Q: What is the target?

A: It is Mini-ribonuclease 3 from Natranaerobius, or possibly one domain of it.

Q: Here is the target sequence: MKAFEKTIEQKTKTGQFSPQSLAYLGDAVYELYVRLQSTATPYNSVSNLHENTVRLVSAPTQAVLLDKIYPKLTKEEQAIVRRGKNAKVHQPPKGVRYYEYRLATGFEALVGYLYLKEREDRIEELLINEVNRELSNEECK

And here is the starting design, an 86-residue minibinder: GDDDDDDEEAFLEYLLHEITRTLKRIQFLYNKLLQALIELEQGGGDPELAARIARYRAIIARLREKLKALHAEFYEQLEKIAAADQ

Modelled complex:
């Protein structure tokens, strides 16, 4: 384990890296990954690509993704998700259920945490197959 | 002990927020770039569109260099803290 990883774990545990800060970072990291994959996706599905991209970055989809990956998470990763879910949050966007918003915050906190630990390999391991499947999905009904 | 780490903590939080802000700027520009690439495919021989695409790519490149610098500073600070804890 690199020396800074222990420091990140400690500062996250003590709340200096708050769940809200981690989720804010994770929101940016996740959306960037989705947008980058969108620009690399084969051209023949451009209109579906845009719709799939918007869907992928939405709180309801993040909540579904979290449910899919949760059994693959370590206990440390699950703890980060719980802290994000339980973080003090503002009102959800219109049309987003409060439960989905809390799950999405947990998902984003996890992504932010892994990014700070330089574990982009772990982010890809958890998410990239589902992201690529959704971006390449033709004619979602 | 009685260490006052407030300045280090404030600087780390500043760098974390700057990293996040820079990532969000990059994400915004990739969204604009995707929209411009869609327009190009749909009928674009427009020189203004090609210029816009080139501009977005150039700005993204500069922001990626800024992000590299922010990461370097952030992890340098974390390594200093880790070394001090030994």
């Amino acid at each position: 384990m690199k020396a800074f990883e222990k420091t990140i774990e400690q500062k996250t545990k003590t709340g200096q890296f708050s769940p809200q800060s981690l989720a804010y970072l994770g929101d940016a990291v996740y959306e960037l990954y989705v947008r980058l994959q969108s620009t690399a996706t084969p051209y023949n599905s451009v209109s579906n690509l845009h719709e799939n991209t918007v869907r992928l970055v939405s709180a309801p989809t993040q909540a579904v993704l979290l449910d899919k990956i949760y059994p693959k998470l370590t206990k440390e990763e699950q703890a980060i998700v719980r802290r994000g879910k339980n973080a003090k949050v503002h009102q959800p966007p219109k049309g987003v259920r409060y439960y989905e918003y809390r799950l999405a915050t947990g998902f984003e906190a996890l992504v932010g945490y892994l990014y700070l630990k330089e574990r982009e390999d772990r982010i890809e391991e958890l998410l990239i197959n589902e992201v690529n499947r959704e971006l390449s999905n033709e004619e979602c009904k | 002990g009685d260490d006052d780490d407030d300045d280090e903590e404030a600087f780390l939080e500043y760098l974390l927020h700057e990293i996040t802000r820079t990532l969000k700027r990059i994400q915004f520009l990739y969204n604009k770039l995707l929209q411009a690439l869609i327009e190009l495919e749909q009928g674009g021989g427009d020189p203004e569109l090609a210029a816009r695409i080139a501009r977005y790519r150039a700005i993204i490149a500069r922001l990626r260099e800024k992000l590299k610098a922010l990461h370097a500073e952030f992890y340098e600070q974390l390594e200093k803290i880790a070394a001090a804890d030994q």

Where does it sit on the target?

A: Its two helices cover a mostly helical site. The first runs from the target's loop residues Q16 and F17, across Y24, L25 and L32, to V46. The second lies against the target's F4, I8, Y115 and L116. All the structures, gains, losses and neutral effects here are computational estimates, not measurements.

Q: Tell me whether the binder replacement E9->Q leaves it binding better or worse than the starting design.

A: Far better, by prediction. In the first helix, E9 merely rests against the target's Q16. Glutamine keeps that contact and adds hydrogen bonds to the target's K11 and to both the side chain and backbone of Q16. Its amide can donate as well as accept hydrogen bonds, which probably suits this loop better than a carboxylate does. This mutant becomes the working design.

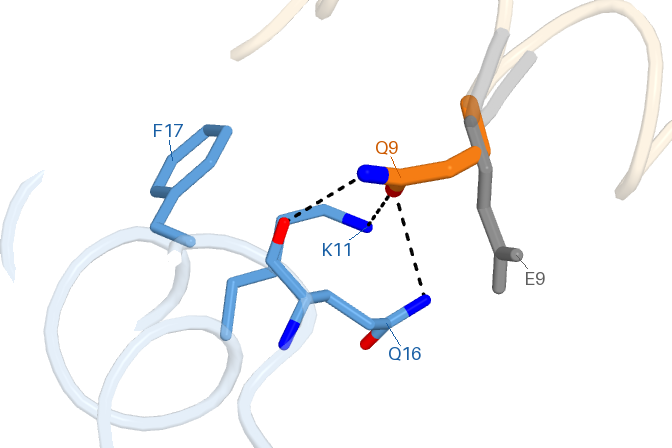
E9->Q beside the target's K11, Q16 and F17, with the old side chain gray, the new one orange and target residues blue. These views use one predicted model apiece and draw its polar contacts as dashes; a bond that most other predictions lack is treated as absent in the text.

Q: Good or bad for binding: L34->S?

A: Neither, the predictions say. Farther along the first helix, L34 lies against the target's S38, T39 and L49, whereas serine touches H50. The binder's E41 gains a hydrogen bond to the backbone of the target's V46, while some packing on the target's L32 goes. These shifts may cancel out, and leucine stays.

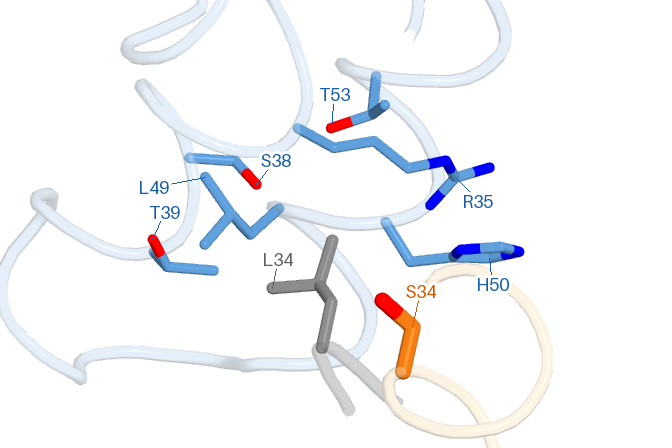
L34->S among the target's S38, T39, L49 and H50.

Q: Judge the I19->D mutant: does binding to the target drop?

A: Yes, predicted binding drops sharply. I19, in the first helix, only grazes the target's L25 and Y115. Aspartate gains a hydrogen bond to Y115, but the binder's L16 loses contact with the target's L116. The new bond probably cannot repay the cost of stripping water from a charge in such hydrophobic surroundings.

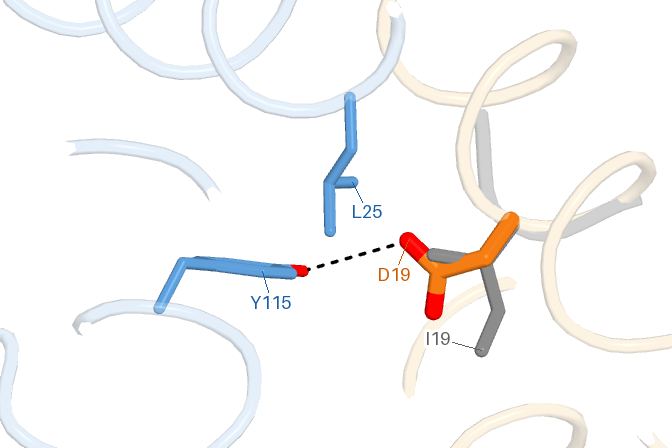
I19->D near the target's L25 and Y115.

Q: Does L23->Y bind better or worse than the working design?

A: It is predicted to bind worse. Midway along the first helix, L23 leans on the target's Y115. Tyrosine also reaches A28, V29 and L32, but the binder's I26 and Q27 lose their hold on that same L32. The larger ring may gain its contacts by crowding out its neighbors.

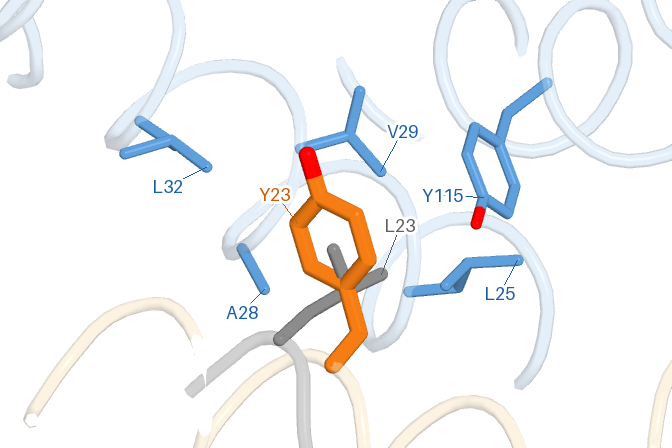
L23->Y with the target's A28, V29, L32 and Y115.

Q: Is I26->L good or bad for binding?

A: Neither good nor bad, as modelled. Both side chains reach from the first helix to the target's L32, which seems indifferent to their branching. The binder's Q27 picks up a hydrogen bond to the target's R35 without evident benefit, and the working design is unchanged.

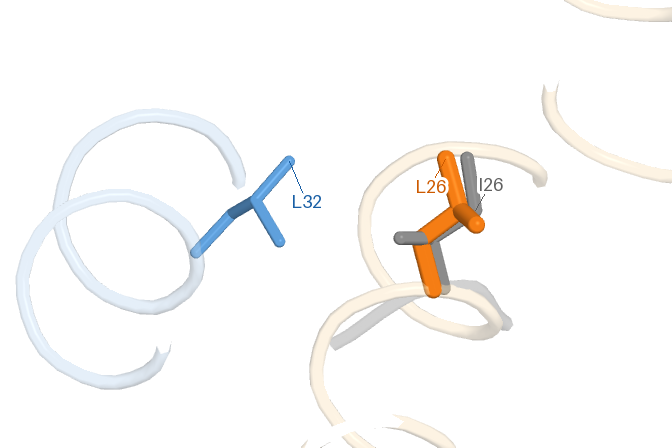
I26->L next to the target's L32.

Q: Judge R64->M: does binding fall?

A: Yes, computed binding falls. R64, in the second helix, just brushes the target's L36, and methionine makes no lasting target contact. The binder's Q27 also loses the target's L32, and the binder's L34 trades T39 and L49 for V46. The effect may therefore be indirect.

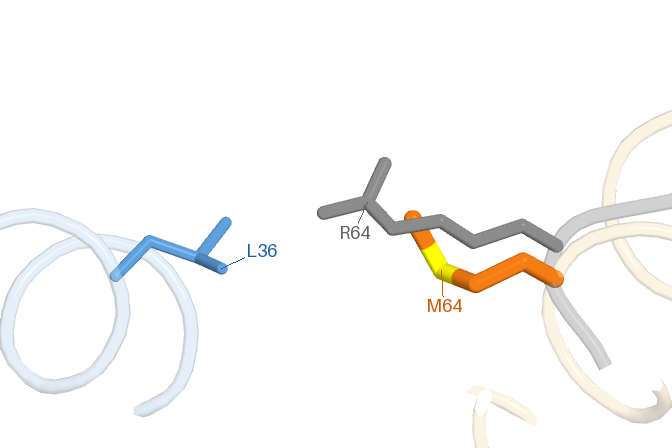
R64->M near the target's L36.

Q: Tell me whether I26->M leaves binding better or worse.

A: Neither; predicted binding looks about equal. Methionine meets the target's L32 as isoleucine and leucine do, suggesting that a medium-sized hydrophobic side chain is enough here. Isoleucine remains.

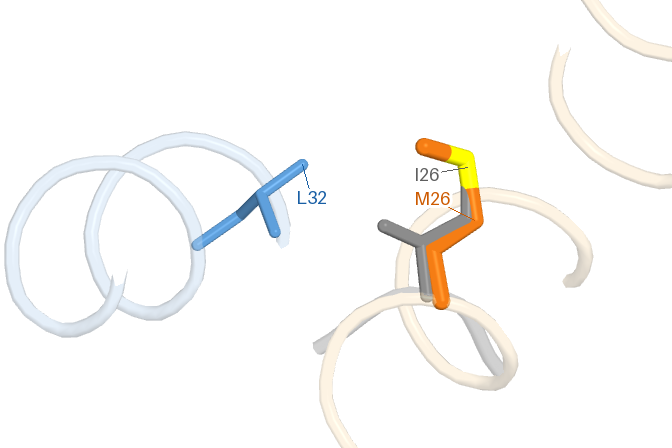
I26->M beside the target's L32.

Q: Good or bad for binding: Q9->V?

A: Bad, by a wide predicted margin. Valine still touches the target's Q16, but its side chain cannot make glutamine's hydrogen bonds to K11 and Q16. New bonds from the binder's E13 and H17 to the target's S21 do not compensate. With glutamate and valine both well behind, the amide appears to be what matters.

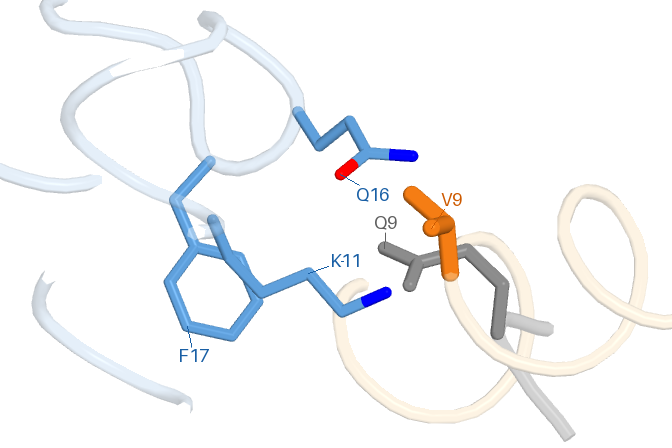
Q9->V with the target's K11, Q16 and F17.

Q: Judge the A82->I mutant: does binding drop?

A: No, it is expected to hold steady. Near the end of the second helix, alanine touches the target's A3, and isoleucine adds T7. Meanwhile, the binder's Y75 and E79 lose packing against the target's L116 and F4, respectively. The extra bulk seems only to exchange contacts, so alanine stays.

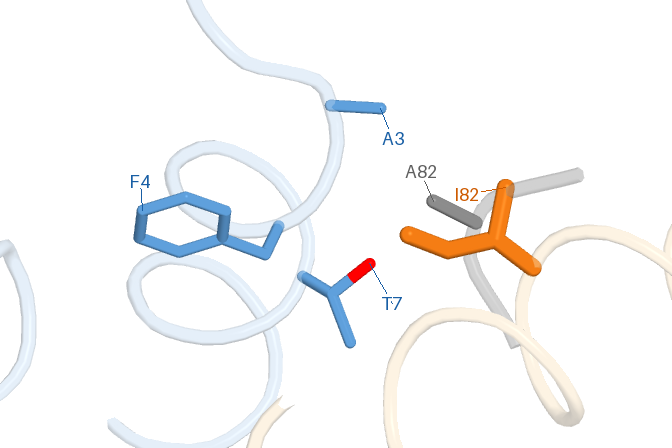
A82->I beside the target's A3, F4 and T7.

Q: Is binding better or worse with L37->R?

A: Better, by prediction. L37, late in the first helix, has no consistent contact with the target. Arginine hydrogen-bonds to the backbone of the target's T39, so its long reach and donor-rich tip plausibly explain the gain. The binder's L34 loses contact with T39, and its Q27 bonds to the target's R35, though that bond also appears in the neutral I26->L mutant. The working design is now E9->Q/L37->R.

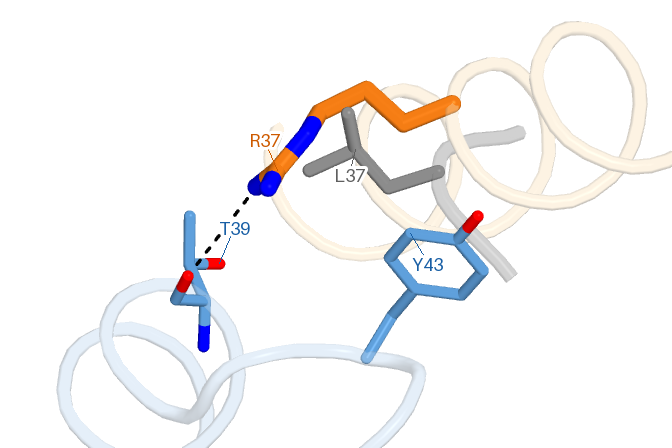
L37->R near the target's T39 and Y43.

Q: Good or bad for binding: R64->L?

A: Very bad, as computed. Leucine gives up arginine's glancing touch on the target's L36, and the bond between the binder's Q27 and the target's R35 disappears. Both hydrophobic replacements at this position do worse, though its sparse contacts do not really explain why.

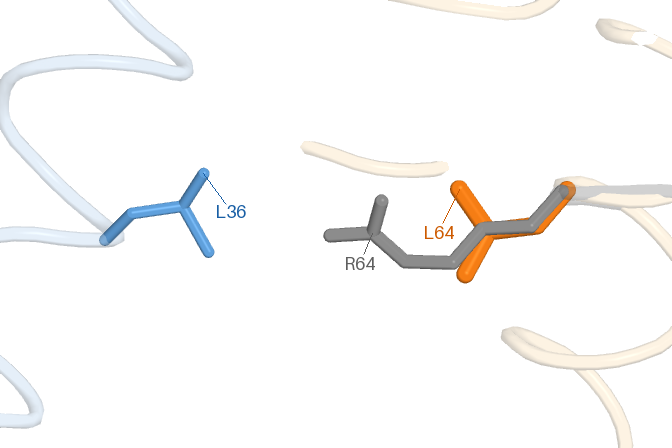
R64->L near the target's L36.

Q: Judge E13->K: does binding weaken?

A: Yes, it is predicted to weaken. E13, in the first helix, skims the target's Q16, while lysine finds no stable partner. Reversing the charge may be unfavorable, but the contacts offer no clear cause.

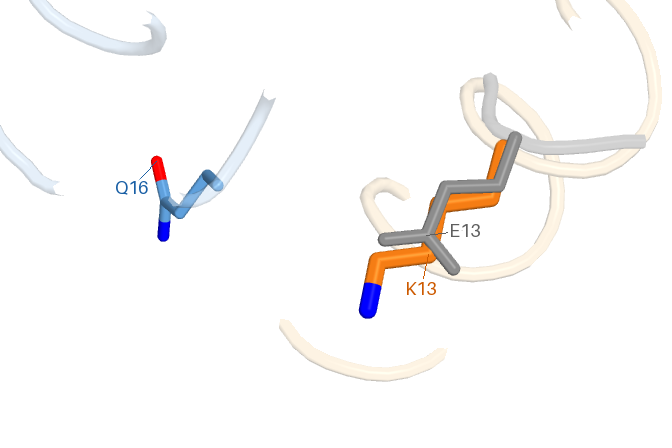
E13->K beside the target's Q16.

Q: Tell me whether Y75->F binds better or worse than the working design.

A: Far worse, in the predictions. Either ring reaches from the second helix to the target's F4, L116 and E118, but only tyrosine has a hydroxyl to bond with the backbone of L116. Since the packing survives, that bond is the likely difference, although the binder's Q27 also loses its bond to the target's R35.

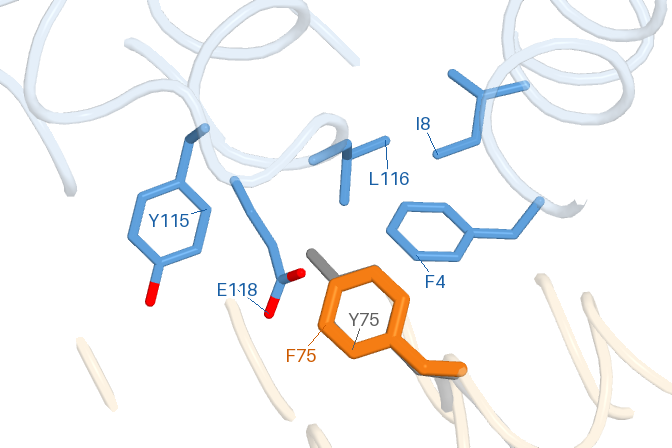
Y75->F among the target's F4, L116 and E118.

Q: Is L78->K good or bad for binding?

A: Bad, with a large computed loss. L78, in the second helix, nestles against the target's F4 and I8. Lysine leaves both and scarcely reaches L116, and the binder's Q9 and L12 lose their contacts with the target's K11. A charged tip seems poorly suited to the hydrophobic patch that leucine covers.

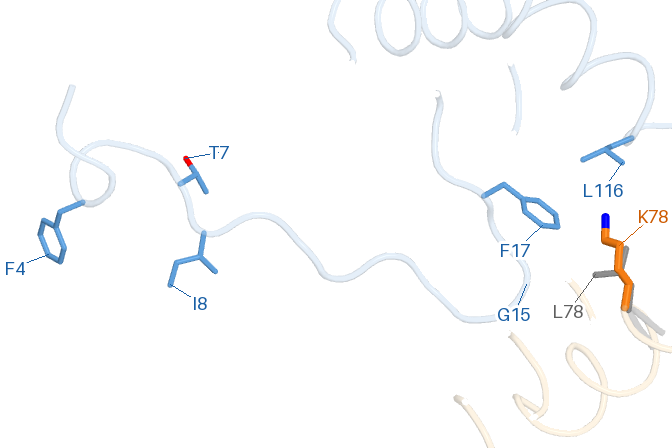
L78->K with the target's F4, T7, I8 and L116.

Q: Judge the Q27->S mutant: does binding drop?

A: No, predicted binding climbs. Q27, in the first helix, lies against the target's E31, L32 and R35 and hydrogen-bonds to R35. Serine keeps the E31 contact, bonds to the backbone of L32, and uses its own backbone to bond with R35. The binder's Q35 and I38 also gain contacts with the target's V46 and S45, respectively, so the shorter side chain may let the helix settle closer. This replacement joins the working design.

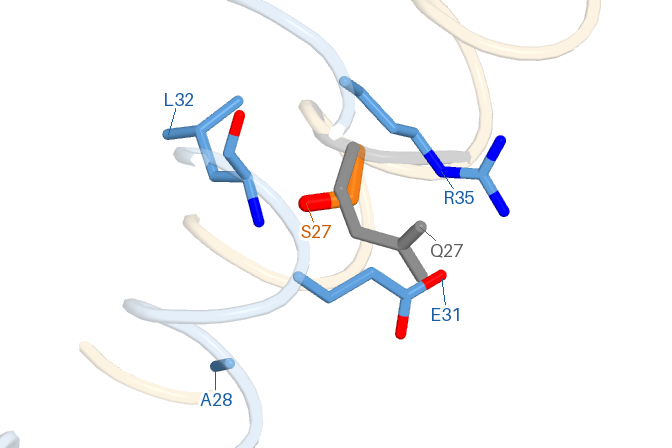
Q27->S beside the target's E31, L32 and R35.

Q: Does L34->N leave binding better or worse?

A: Neither; modelled binding is about equal. Leucine's packing against the target's S38, T39 and L49 gives way to hydrogen bonds with T39 and the backbone of R35, apparently an even trade. Leucine is retained.

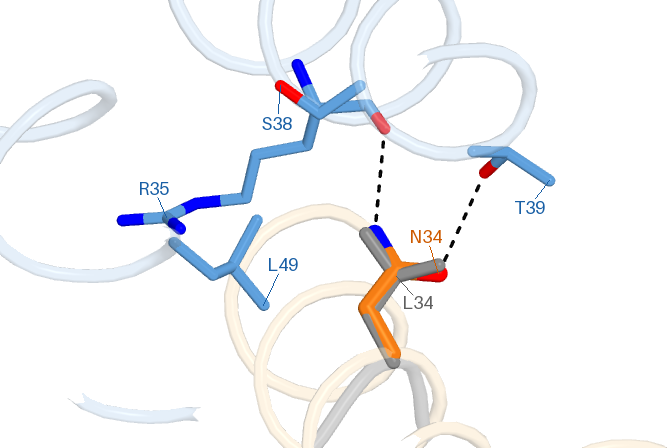
L34->N among the target's R35, S38, T39 and L49.

Q: Which design comes out best overall?

A: E9->Q/Q27->S/L37->R, which is predicted to bind far better than the start and has a confidently modelled interface. Its sequence is: GDDDDDDEQAFLEYLLHEITRTLKRISFLYNKLLQARIELEQGGGDPELAARIARYRAIIARLREKLKALHAEFYEQLEKIAAADQ

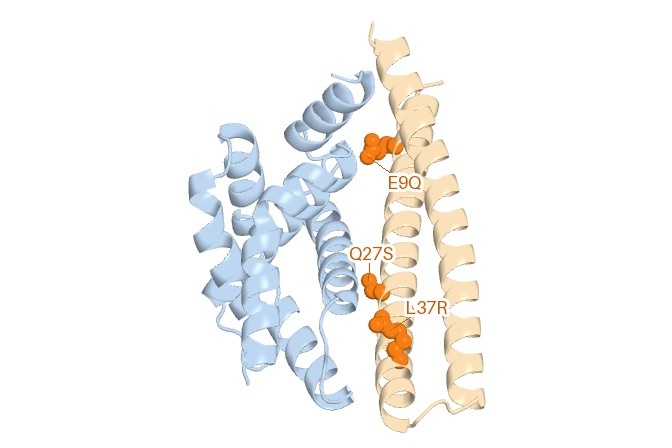
The whole final complex, with the target pale blue, the binder pale orange and the side chains of E9->Q/Q27->S/L37->R as orange spheres.

Q: So what does this target want from a binder?

A: The predictions favor hydrophobic packing supported by hydrogen bonds, especially to the target's backbone. On the binder, that means an amide at 9 for the target's K11 and Q16, a small serine at 27 for L32 and R35, a long arginine at 37 for T39, and a tyrosine at 75 for L116. The binder's L12, L16, L23, Y30, F74 and L78 supply much of the packing, and its K24 forms a salt bridge with the target's D27, though of these only L23 and L78 are probed by replacement.

Binder position 26 tolerates similar hydrophobic residues, 34 accepts small polar ones, and 82 takes isoleucine, all without clear gain. The predictions argue against aspartate at 19 or lysine at 78 beside hydrophobic surfaces, a bulky ring at 23, a charge reversal at 13, hydrophobic replacements for R64, and losing the hydrogen-bonding groups of Q9 or Y75.